The target is Myelin protein zero-like 1 like, from Percomorphaceae.

Target sequence: VTNAFPDTILSFLFSHQTVTGPACAITIYADSEVIVQNGTTAVLRCTFDSSEVVTKATSVSWTFQSNQPDSFGFILYFSDGKAYPGQEEFKHRVQFVGDINKKDASIQLSPAQFSDNGTFFCDVKNPPDVSGTQGRTELRVVQK

Starting nanobody, numbered sequentially along the chain: EVQLVESGGGLVQAGGSLRLSCVASGIIIEDDYLAWYRQPPGNERDWVATIMDDTTYYADSVKGRFTVSRDNAKNTLYLQMNSLEPEDTATYYCWDMFRQIWGQGTLVTVSS

Every structure and effect described here is a computed prediction, with no experiment to confirm it.

The first candidate makes two swaps in the binder, Y57N and F98Y, and the modelled interface deteriorates sharply against the starting design, which remains the reference. No reliable pose emerges. Y57, in CDR2, had rested on the target's T63, F72, G73 and F74, while F98, in CDR3, only grazed the target. A small, polar asparagine is probably a poor cover for that aromatic patch, though either swap could be responsible.

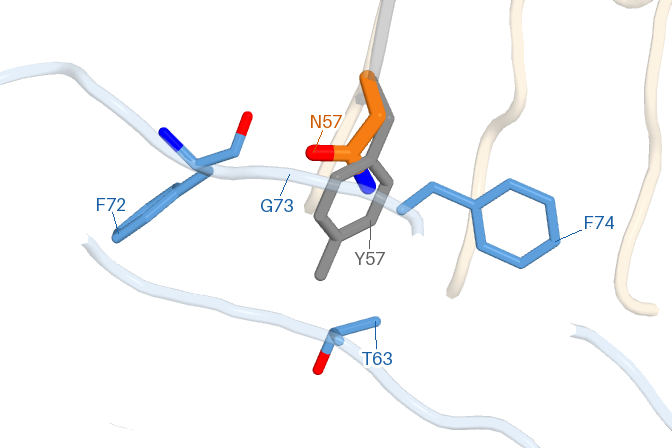
Y57N, overlaid on the earlier pose beside target T63, F72, G73 and F74, with the old side chain gray, the new one orange and target residues blue. In every panel, a dashed line is a polar contact in that particular model; the text follows the consensus of the predictions, so the two can differ.

With Y57F, predicted binding is stronger, and this candidate becomes the reference. Phenylalanine covers the same four target residues, so the hydroxyl seems dispensable. Elsewhere, binder Y58 gains a backbone hydrogen bond to target Q87, and binder M97 loses contact with target F74.

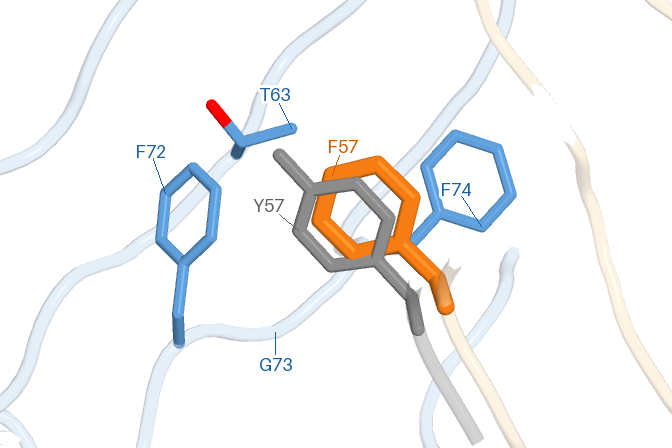
Y57F with target T63, F72, G73 and F74.

Pairing M52I with Q100Y makes predicted binding far weaker, and both are dropped. In the reference, binder M52 lies against target F74 and binder Q100 hydrogen-bonds to target Y84. A branched isoleucine or a bulky tyrosine might fit badly, but the candidate has no trustworthy pose to show it.

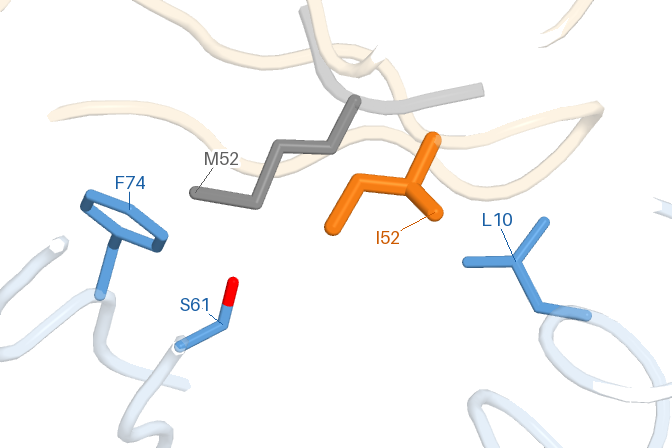
M52I with target L10, S61 and F74.

W95L and Q100G shrink two CDR3 side chains, and the modelled interface improves, so both carry forward. Leucine keeps tryptophan's contact with target Y77 but leaves Y84, and glycine gives up the hydrogen bond to Y84. The pose shifts, loosening some CDR2 contacts, while the binder's framework residue Y37 settles against target Y84 and P85 and hydrogen-bonds to the P85 backbone. Removing bulk plausibly lets the framework move in.

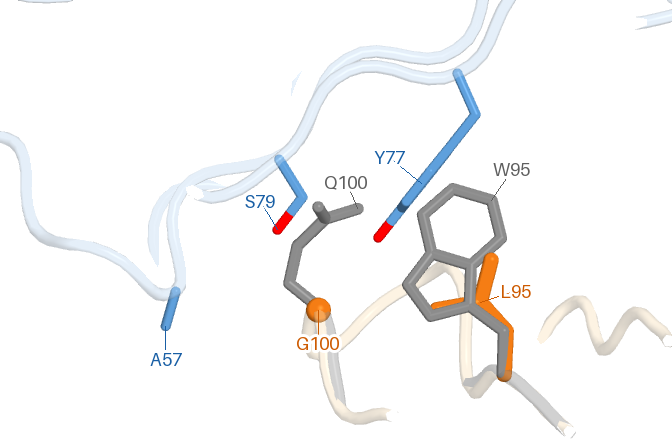
Q100G and W95L, with the old binder overlaid on the new pose, near target A57, Y77 and S79.

The next candidate combines L95W with F98Y. Predicted binding is much weaker, and the reference stands. Binder L95 had leaned on target Y77 and binder F98 on target K125; with both enlarged, no dependable pose is found. F98Y has now appeared twice with this result, though never alone.

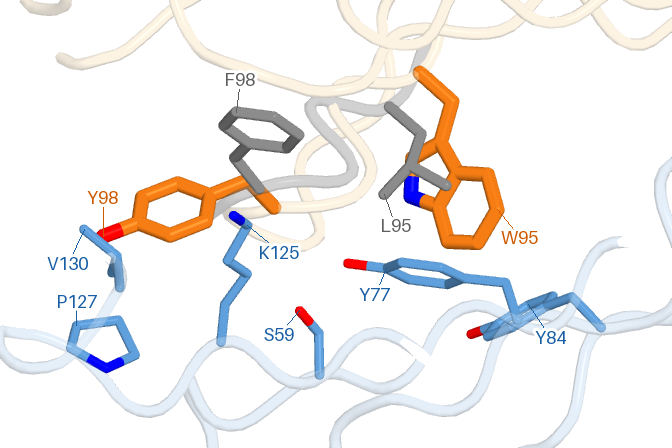
F98Y and L95W among target S59, Y77, Y84, K125, P127 and V130.

Under D32S, D54G, L95W and R99S, the modelled interface deteriorates greatly, and none is kept. Binder positions 32 and 54 have no steady contact before or after, and position 99 loses only a faint touch on target A57. Tryptophan regains target Y84, but the pose shifts and binder Y37 comes away from Y84 and P85. The two aromatic side chains may compete for one surface.

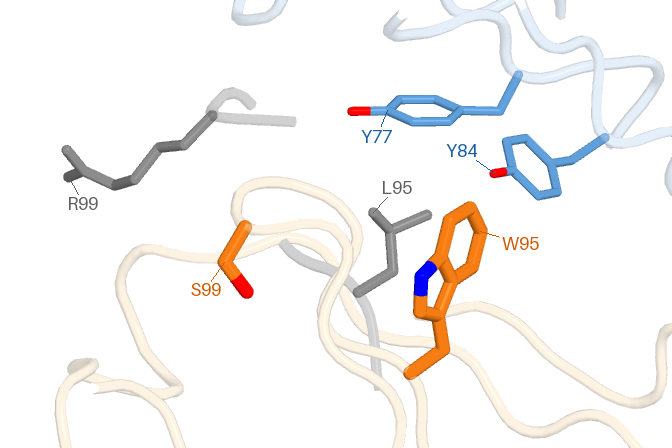
L95W and R99S with target Y77 and Y84.

F98P leaves predicted binding essentially unchanged and is not adopted. Proline still meets target K125 and adds a backbone hydrogen bond to target S59. An aromatic ring is evidently not required at this binder position.

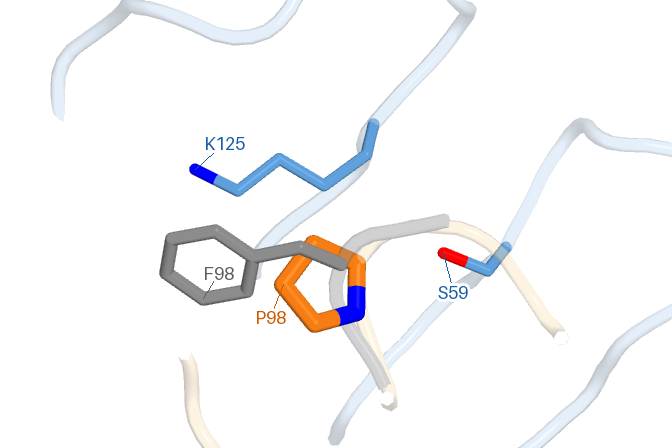
F98P with target S59 and K125.

When F57Y accompanies G100S, the modelled interface improves, giving a new reference. Binder position 57 touches target F72 with either ring. Serine, however, lies against target A57 and hydrogen-bonds to S79, both of which glycine only brushed. A small hydroxyl seems well suited to this polar spot, although the two swaps are tested together.

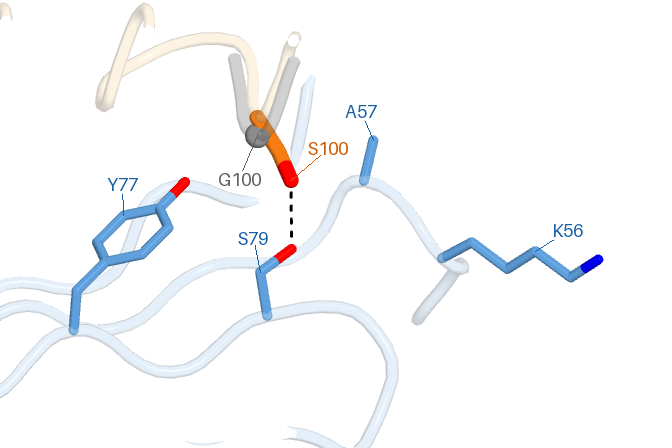
G100S with target K56, A57, Y77 and S79.

For M97L with R99V, predicted binding is far weaker, and the pair is set aside. Leucine preserves methionine's packing on target F74 and Y77, but the backbone hydrogen bonds to target S59 and Y77 disappear. Binder D60 also ends up near the like-charged target E89. Position 99 barely reaches the target either way, so the likelier cause is that branching at 97 disturbs the loop's backbone.

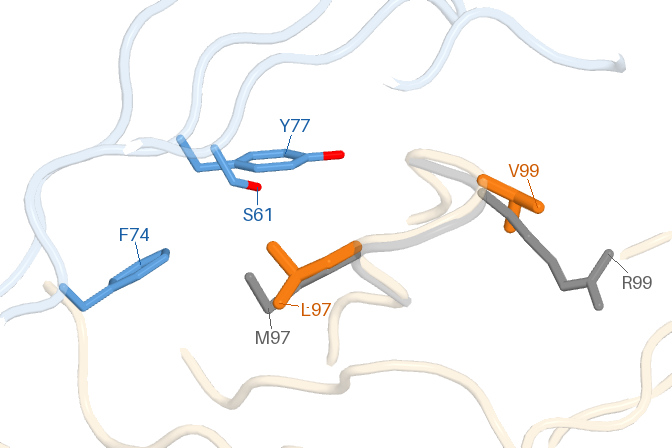
M97L and R99V, with the old binder overlaid on the new pose, near target S61, F74 and Y77.

Trying Y57F on this reference leaves the modelled interface about the same, so tyrosine stays. Phenylalanine keeps target F72 and adds G73. The two rings appear interchangeable in this setting, which points to G100S as the source of the gain when it came with F57Y.

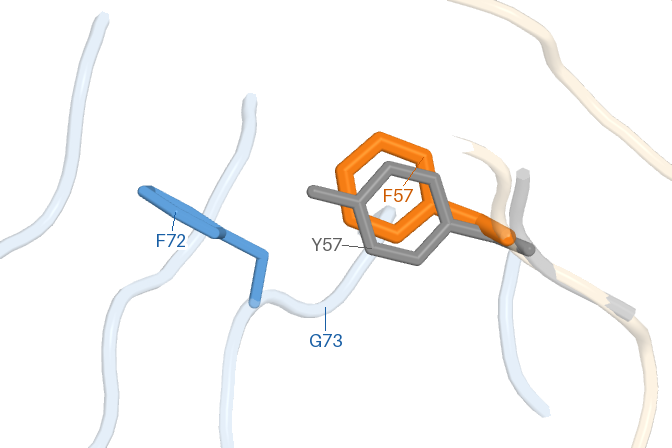
Y57F with target F72 and G73.

A candidate carrying I28D, T55I, L95W and R99N has much weaker predicted binding and is discarded. The new side chains at binder positions 28, 55 and 99 make no lasting contact. Tryptophan again reaches target Y84 in a shifted pose, while binder Y37 loses Y84 and binder M97 loses its bond to target S59. A new salt bridge from binder E44 to target K91 apparently cannot compensate.

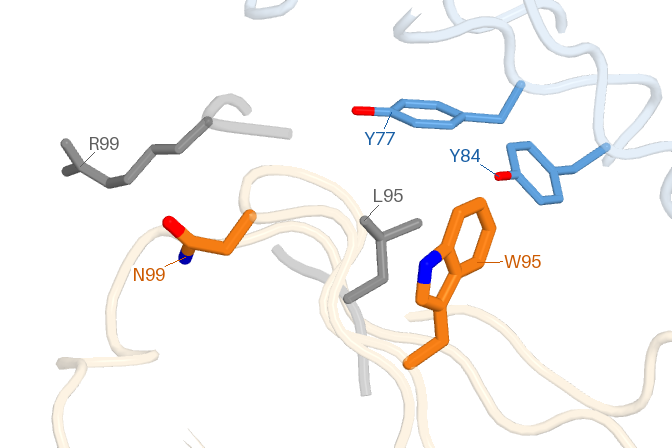
L95W and R99N with target Y77 and Y84.

With D32T, T55R, T56L and R99E, predicted binding is stronger, and all four enter the reference. Binder R55 reaches target F72, which threonine did not, and binder E99 rests on target P127, where arginine had only skimmed A57. Both are packing contacts, so length may matter more than charge. Positions 32 and 56 stay clear of the target. Binder Y33 also gains a hydrogen bond to target D123, and binder T50 meets target F74. No single swap can be credited.

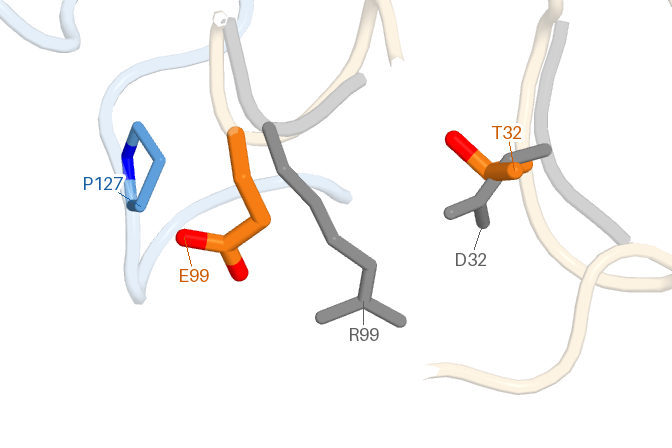
R99E and D32T with target P127.

L95P and D96E together cause the modelled interface to deteriorate severely, and neither is retained. Proline loses leucine's contact with target Y77, while the acid at 96 remains peripheral. The pose moves, separating binder Y37 from target Y84 and P85, and binder Y33 from target D123. Proline may distort the base of CDR3.

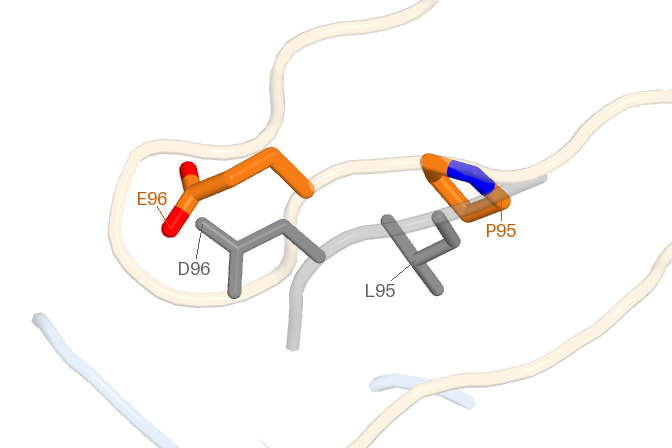
L95P and D96E, with the old binder overlaid on the new pose and no target residue close enough to draw.

The swaps Y57L, L95H, F98S and S100G leave predicted binding far weaker, so the reference holds. Leucine at 57 keeps only F72 of four target partners, serine at 98 loses target V130, and glycine forfeits hydrogen bonds to target Y77 and S79. Histidine adds a bond to Y77, but binder Y37 lets go of target P85. The losses probably accumulate.

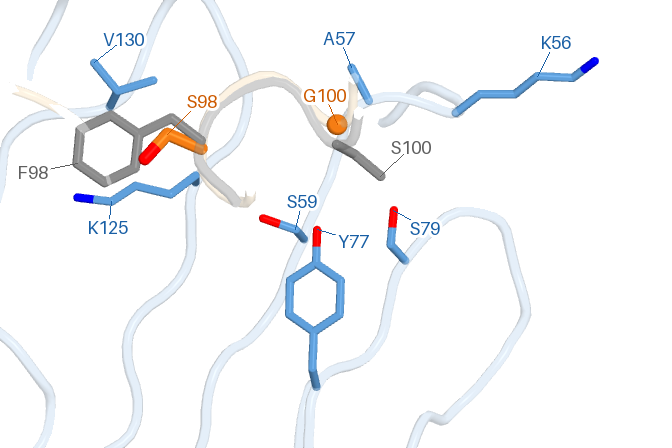
F98S and S100G among target K56, A57, S59, Y77, S79, K125 and V130.

With L95V alone, the modelled interface deteriorates, and leucine is kept. Valine still touches target Y77, so the contacts do not explain the decline. Its shorter, beta-branched side chain may fill the space less well.

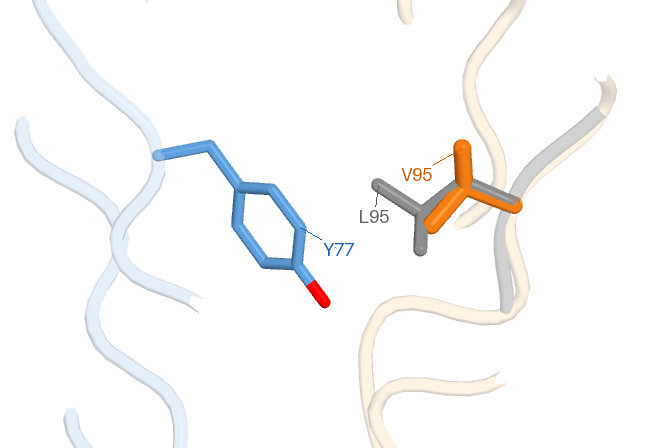
L95V, with the old binder overlaid on the new pose, beside target Y77.

Combining Y57F with L95W makes predicted binding much weaker, and the reference is unchanged. Phenylalanine keeps all of tyrosine's partners. Tryptophan adds target Y84, but the pose shifts, pulling binder Y37 from target P85 and binder F98 from target V130, and breaking binder M97's bond to target S59. Since Y57F alone was neutral or helpful earlier, tryptophan is the probable cause.

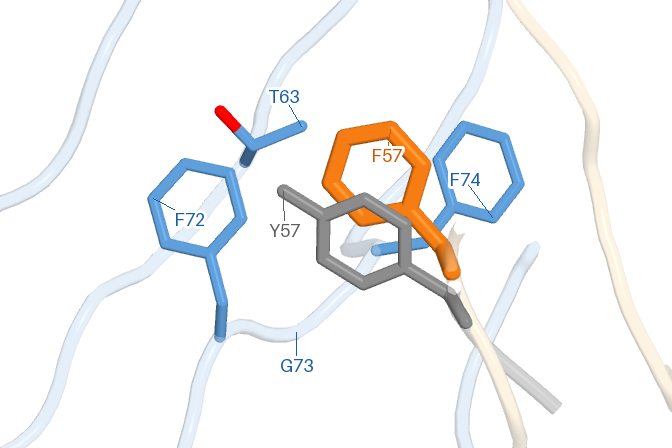
Y57F with target T63, F72, G73 and F74.

The best design overall is this standing reference, which differs from the start by D32T, T55R, T56L, W95L, R99E and Q100S. Its predicted binding is far stronger than the starting nanobody's, and its interface is modelled with confidence.

Final sequence: EVQLVESGGGLVQAGGSLRLSCVASGIIIEDTYLAWYRQPPGNERDWVATIMDDRLYYADSVKGRFTVSRDNAKNTLYLQMNSLEPEDTATYYCLDMFESIWGQGTLVTVSS

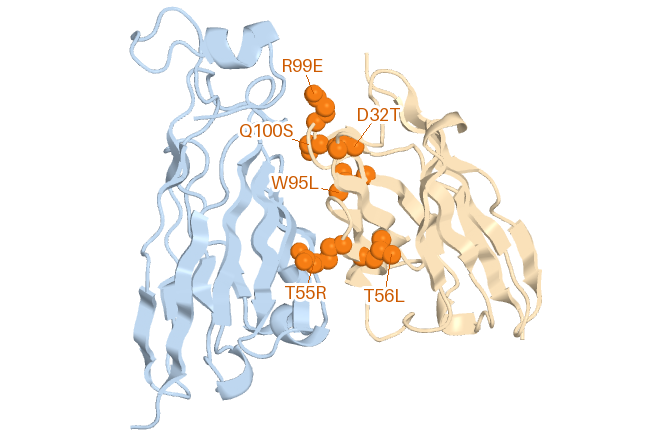
The final complex, with the target pale blue, the binder pale orange and the side chains that differ from the start as orange spheres.

The predictions favor a binder that covers the target's exposed aromatic residues with both loops and framework. Around target F72 and F74, they favor tyrosine or phenylalanine at binder position 57, supported by W47, T50, M52 and R55. At target Y77, they favor leucine at 95, which seems to leave room for binder Y37 on target Y84 and P85, and methionine at 97 with its backbone hydrogen bonds intact. A small hydroxyl at 100 suits target S79 and Y77. At the edge, binder Y33 bonds to target D123, binder E99 rests on target P127, and phenylalanine or proline at 98 meets target K125.

The predictions disfavor valine at 95 and, most consistently, a return to tryptophan there once the framework has moved in. Proline or histidine at 95, a non-aromatic residue at 57, leucine at 97 and tyrosine at 98 also look best avoided, although each was seen only alongside other swaps.